The binder covered a patch of β-strands and adjoining loops on the medium/long-chain acyl-CoA thioesterase YigI from Rhodospirillales, a surface of mixed hydrophobic and charged side chains. All structures and effects on binding described here were computed, and none was measured.

Target sequence: MPTLIPKTPVQQRVLANFQQQNFLGLIGAELTLVEPGRVVIEMPFDPKLTQQHQALHAGVTSTIADTAAGYAALTTMPEGADVMTIEFKVNLMAPGRGVRFKADARAVRTGRTVTVVEARVSALQESGIWVETASFLGTMICLMPK

The starting design was a helical minibinder of 70 residues: MTVEELARALAEAQRRARENPTPQTLENLMVVAARLIRAMVMEGYPESDPDAVERIFEEAYRYLRRNFLN

Folding the sequences together gives this model.
Amino acid sequence: MPTLIPKTPVQQRVLANFQQQNFLGLIGAELTLVEPGRVVIEMPFDPKLTQQHQALHAGVTSTIADTAAGYAALTTMPEGADVMTIEFKVNLMAPGRGVRFKADARAVRTGRTVTVVEARVSALQESGIWVETASFLGTMICLMPK
Amino acid sequence: MTVEELARALAEAQRRARENPTPQTLENLMVVAARLIRAMVMEGYPESDPDAVERIFEEAYRYLRRNFLN
């Protein structure tokens, strides 16, 4: 269900890049949506990725938000560009408790070199309801090959 | 930091990079510029131009690549 089947060149490029990131495989992360300026990453809950009170570790939350944000920015950049995060802020508003997590990232300002991206992290409850657990605001830069 | 505080920080970072262009001063200028762009976007500051701040970022980055990163 959540696995992206890429149909466009940008979807193919993002997925190929995603699959090269060993850490994303380690945490069970999957791309579920790639479109211009918006990327969604999901992952299942895994008790190996929890902090001492059995909520998802904030580092994992931050990773999926930053990764989704980077790809959201990358989809707005020229072919051949790379992306780098300069800085981000994460507000952890609720414990990461749920059966799945998603980071939904959207570019909110697409400049020539600097892109501002927002993301929201939500936890899927057993009821089927998504509860927002974190907000992310990041600044990404476009790196063109020399 | 507020947009106004970041604008003052940007002016200071520009002065330091102009007086002593090193990787450290140029990278700091880029970070401050990026923070200001982000603050302007999120606060909807109508009298400021994020594109003008972006040009400052781009000039610093070009200088850094040309002179220190090849």

Its second helix lay across the strands, near target E87, V114, L137 and T139, while its third ran past target R109 and the loop from G111 to T113. Every mutant was made from the best design so far, and all mutations were in the binder.

The first mutant was P50S/F57Y/E58R. In helix 3, P50 had grazed target R109, F57 had rested against target I86, T113, V114 and I141, and E58 had formed a salt bridge with target R112 and a hydrogen bond with T113. Judged against the starting design, the mutations conferred diminished predicted binding. No reliable pose emerged. Charge repulsion from target R112, or a hydroxyl in a largely nonpolar site, may have been responsible.

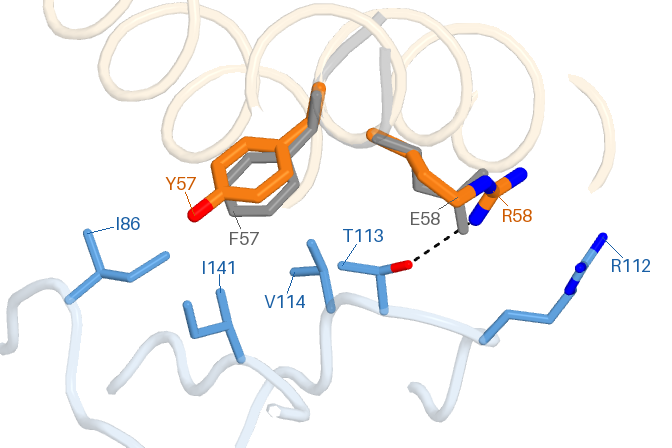
F57Y and E58R beside target I86, R112, T113, V114 and I141, with old side chains gray, new ones orange and target residues blue. These views use one predicted model apiece and draw its polar contacts as dashes; the description keeps to bonds found in a majority of the models.

R18E reversed a charge in helix 1, at a position with no lasting target contact. The modelled complex appeared about as stable as before, and the mutation was not kept. E18 also stayed clear of the target, which probably explained the indifference.

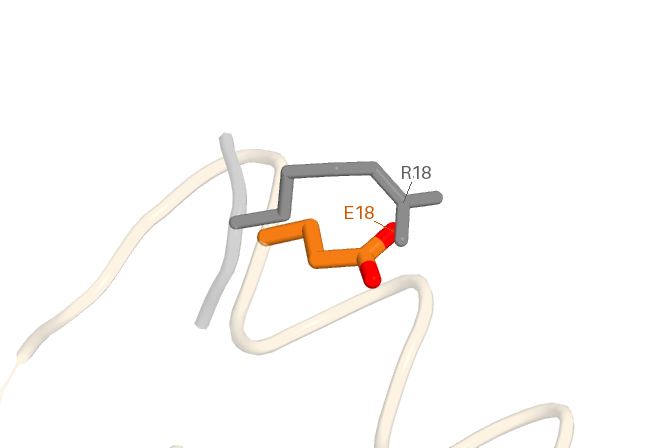
R18E, with no target residue close enough to be drawn.

In E12R/R35Q, E12 of helix 1 had lain away from the interface, whereas R35 of helix 2 had formed a salt bridge with target E87. The predicted affinity rose, and this became the best design so far. Q35 still leaned on target E87 without the ionic pairing, and R12 made no steady contact. That salt bridge seemed dispensable, but the contacts did not explain the gain.

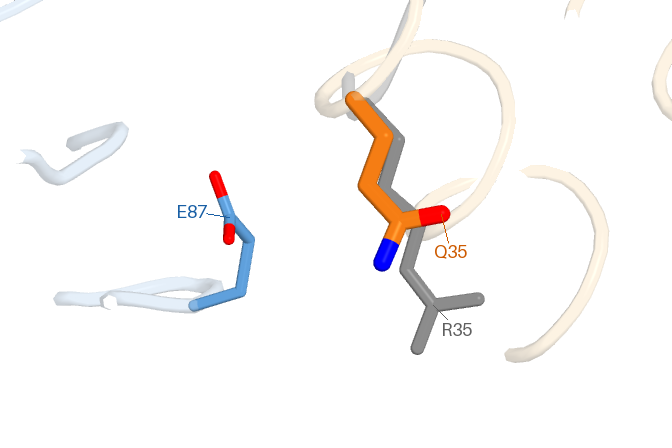
R35Q beside target E87.

A34Y/E54R altered both interface helices. A34 had sat against target T139, while E54 had paired with target R109 and hydrogen-bonded to the backbone of R112, T113 and V114. Relative to the best design so far, the pair conferred greatly diminished predicted binding. The binder could not be placed with confidence. Arginine could not replace a carboxylate as a hydrogen-bond acceptor, and tyrosine may have been too large for the alanine site.

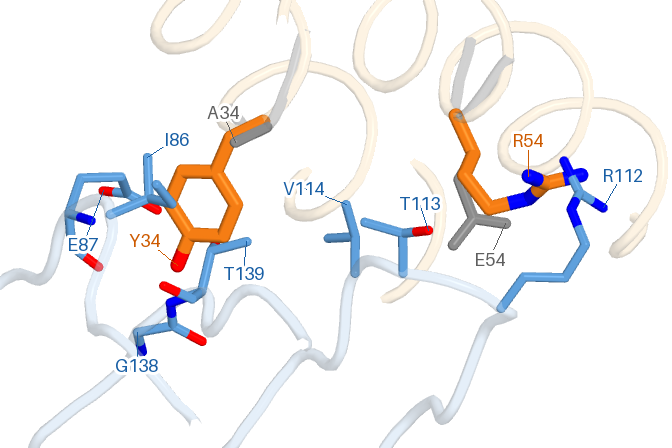
E54R and A34Y, laid onto the earlier design's pose, near target I86, E87, R112, T113, V114 and T139.

M30I/A34S/I37W lay wholly in helix 2, where M30 had made no steady contact, A34 had touched target T139, and I37 had met target R109 and V114. Carrying these mutations, the modelled complex appeared far less stable. Its pose was uncertain. Tryptophan may have crowded the strands, or serine weakened the helix, but their effects were not separated.

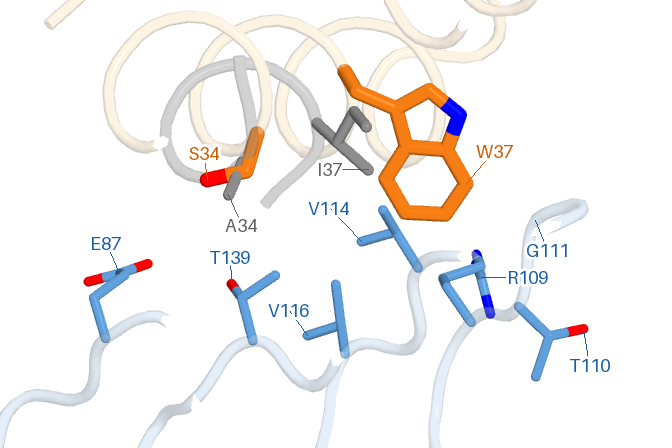
I37W and A34S near target E87, R109, V114, V116 and T139.

A7S/P50E replaced a helix 1 alanine outside the interface and the proline that brushed target R109. The predicted affinity rose sharply, and both mutations were carried forward. E50 lay against target R109 and formed a salt bridge with it, while S7 had no steady partner. The new charge pair plausibly helped, although it was not tested alone.

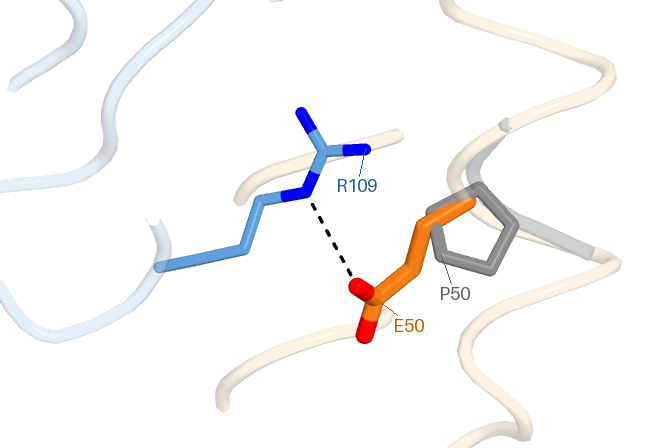
P50E beside target R109.

In Q35L/I37Q/E58L, the old residues had contacted target E87 (Q35), R109 and V114 (I37), and R112 and T113 (E58). Compared with the best design so far, the mutant showed much weaker predicted binding. No dependable pose was found. Each mutation inverted the polarity of a contact, so the loss could have come from hydrophobic packing, polar bonds or both.

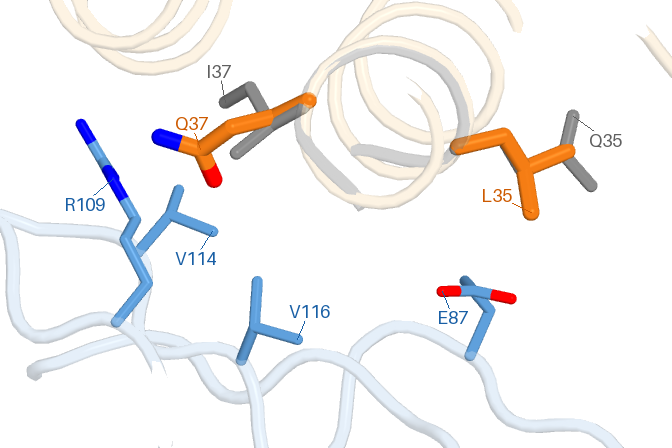
I37Q and Q35L, laid onto the earlier design's pose, near target E87, R109, V114 and V116.

E54K changed only the glutamate that paired with target R109 and bonded to the backbone of target R112 to V114. The modelled complex appeared far less stable, and it had no well-defined pose. This single mutation therefore sufficed to disrupt the predicted interface. Lysine presumably could not accept hydrogen bonds from the backbone amides, and it brought a positive charge between two target arginines.

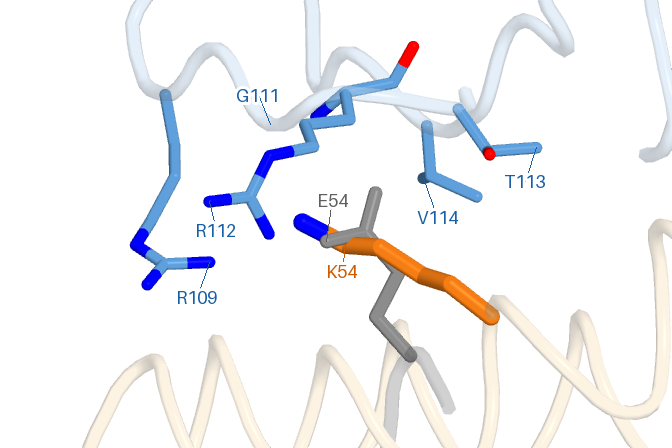
E54K beside target R109, G111, R112, T113 and V114.

D51I removed another helix 3 carboxylate that had paired with target R109. The predicted affinity stayed roughly where it was, and D51 was retained. I51 made only glancing contact with the arginine. The lost salt bridge was probably redundant, given the nearby binder residues E50 and E54.

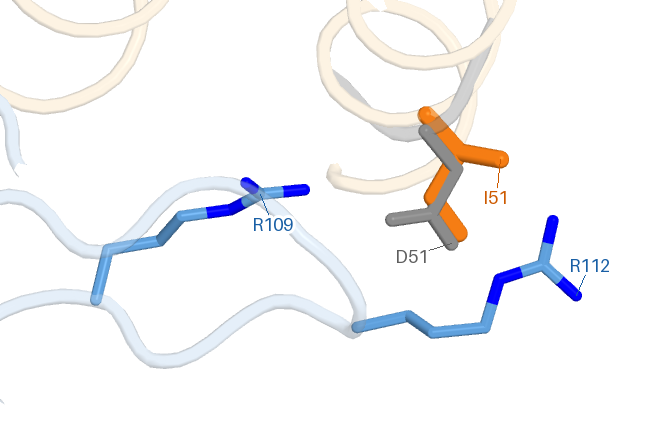
D51I near target R109 and R112.

D49Y replaced a helix 3 aspartate with no persistent target contact. Judged against the best design so far, it conferred improved predicted binding and was adopted. Y49 did not engage the target either, but other contacts shifted. Binder V31 met target E87, V41 met target V116, and E47 met target R109, which lost its contacts with binder I37 and its salt bridges with binder D51 and E54. The benefit may thus have been indirect, through the seating of the helices.

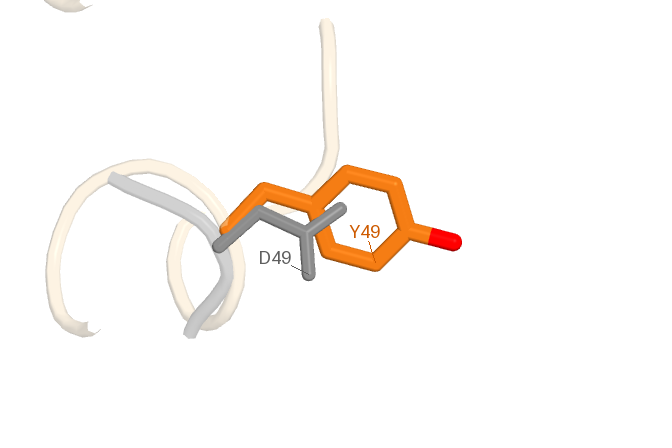
D49Y, with no target residue close enough to be drawn.

In I37V/R65P, I37 had rested on target V114, and R65, late in helix 3, had lacked a steady partner. The modelled complex appeared less stable, and the mutant was set aside. V37 still reached target V114 and P65 skimmed target K146, but binder A34 lost target T139 and binder R38 no longer lay against target E87. The shorter side chain may have altered the packing, or proline may have disturbed the helix.

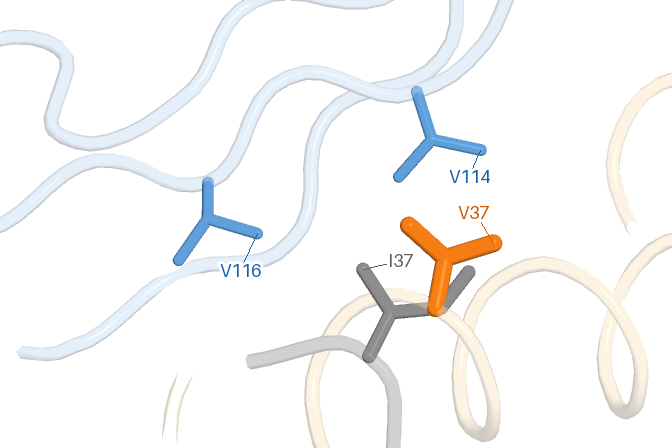
I37V beside target V114 and V116.

Y63E exchanged an aromatic residue of helix 3 that had no regular contact with the target. The predicted affinity fell. E63 was likewise outside the interface, so the contacts offered no explanation, although the tyrosine may have supported the binder's own fold.

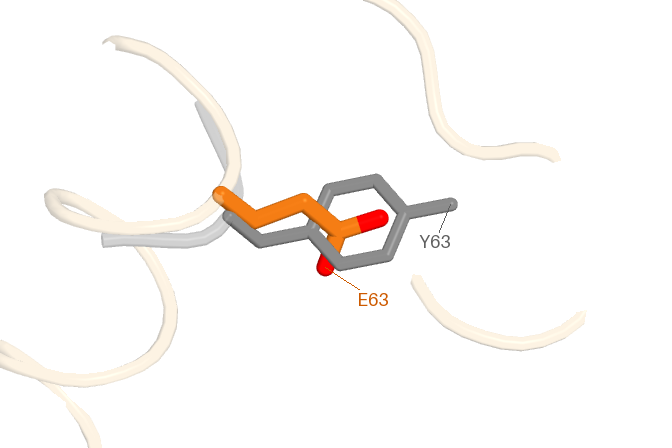
Y63E, with no target residue close enough to be drawn.

Q35V/I37Y/R55L changed the residues touching target E87 and V114, along with an arginine close to the like charge of target R112. Against the best design so far, it conferred greatly diminished predicted binding. V35 kept its contact with target E87, and L55 only brushed target R112. Y37 spread over target R109, V114 and V116 and hydrogen-bonded to R109, while binder A34 lost touch with target I86. The added contacts did not compensate, perhaps because the ring displaced helix 2.

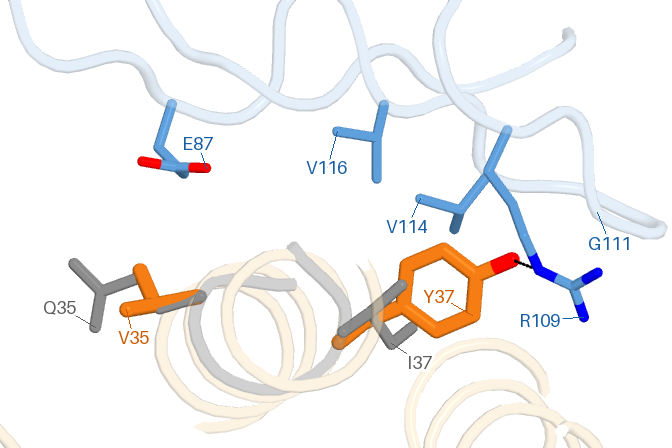
I37Y and Q35V near target E87, R109, G111, V114 and V116.

T22S/R65E altered a loop residue and a helix 3 residue, neither in steady contact with the target. The modelled complex appeared about as stable as the best design so far, and neither mutation was kept. S22 remained clear, E65 grazed target K146, and the backbone of binder N70 hydrogen-bonded to that lysine. These contacts were probably too peripheral to matter.

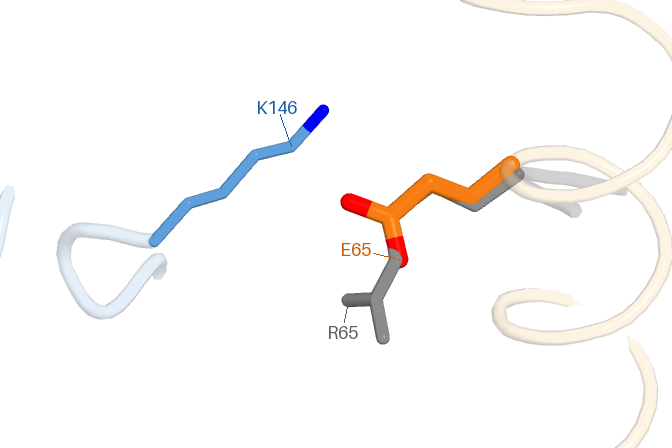
R65E beside target K146.

R38T/E47D shortened two charged side chains. R38 of helix 2 had stretched over target V116, L137, G138 and T139 and formed a salt bridge with E87, while E47 had paired with target R109. The predicted affinity fell steeply. T38 touched target V116 and L137 and hydrogen-bonded to T139 but no longer reached E87, and D47 lost its partner. Binder D51 and E54 took up target R109 again, which suggested that position 38 was the costlier loss.

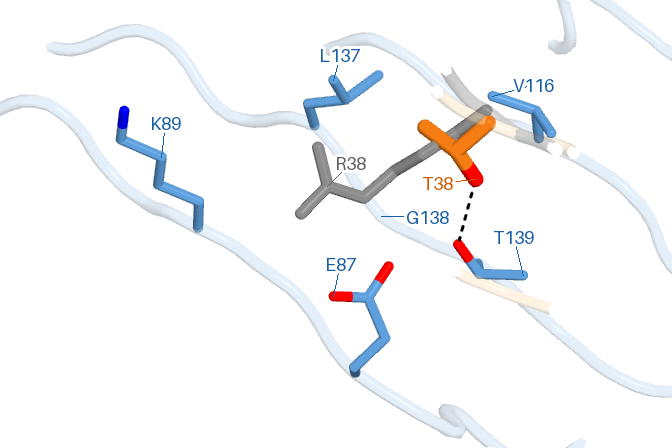
R38T near target E87, K89, V116, L137, G138 and T139.

R38A/F57Y changed the same arginine, with its broad footing on the strands, and the phenylalanine seated among target I86, T113, V114 and I141. Relative to the best design so far, the pair conferred much weaker predicted binding. No trustworthy pose remained. Alanine could supply neither the reach nor the charge of arginine, and the tyrosine hydroxyl may have added a burial penalty.

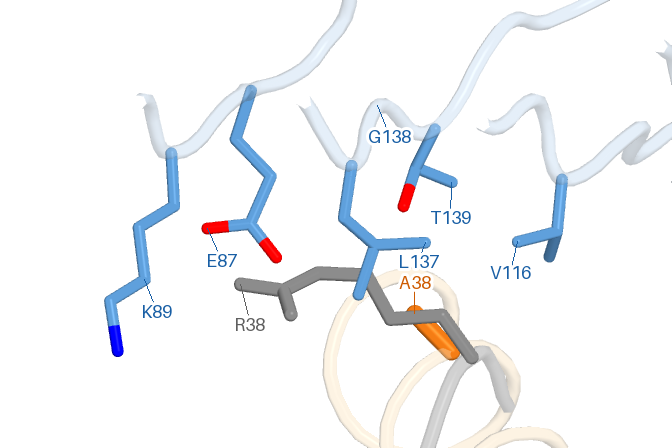
R38A near target E87, K89, V116, L137, G138 and T139.

In Q35R/E50P/N67Y, Q35 had touched target E87, E50 had paired with target R109, and N67 had made no steady contact. The modelled complex appeared more stable, and all three mutations were kept. R35 lay against target E87 without a salt bridge, P50 only skirted target R109, and Y67 stayed off the target. Binder E54 regained its salt bridge with target R109 and its packing against V114, possibly making a charge at position 50 unnecessary.

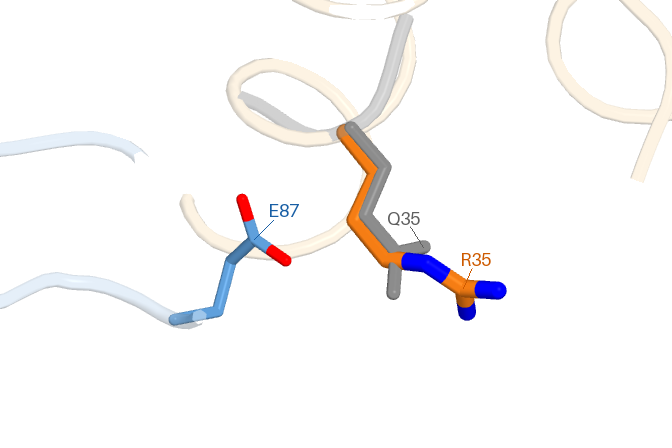
Q35R beside target E87.

This mutant was the best design overall, with a confidently modelled interface and far better predicted binding than the start: MTVEELSRALARAQRRARENPTPQTLENLMVVAARLIRAMVMEGYPESYPDAVERIFEEAYRYLRRYFLN

Because positions 35 and 50 had reverted, it differed from the start only by A7S/E12R/D49Y/N67Y. None of these residues steadily contacted the target, so their net benefit was presumably indirect.

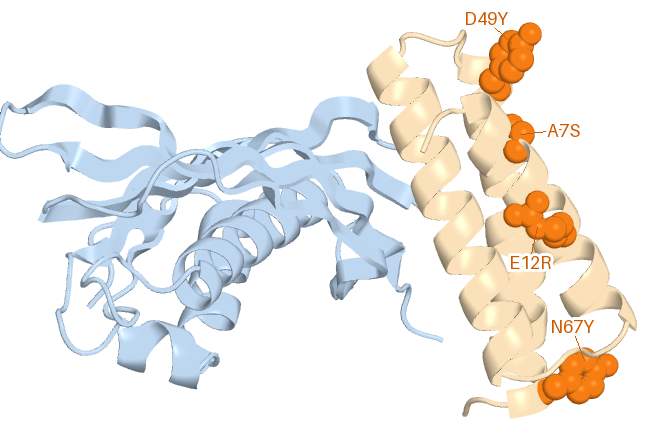
The final complex, with the target pale blue, the binder pale orange and side chains that differ from the start as orange spheres.

Taken together, the predictions favored a glutamate at binder position 54, bonded to the backbone of target R112 to V114 and flanked by target R109 and R112. This was the only interface preference established by a single mutation. Combined mutations also pointed to a long, basic R38 spanning the strands to target E87, a small A34 against target T139, a medium-sized aliphatic I37 on target V114, a nonpolar F57 among target I86, V114 and I141, and an acidic E58 beside target R112 and T113. Position 35 accepted arginine or glutamine, and salt bridges from positions 50 and 51 appeared optional. The predictions argued against positive charge at 54 or 58, bulky rings at 34 or 37, a short side chain at 38, tyrosine at 57 and, outside the interface, glutamate in place of Y63.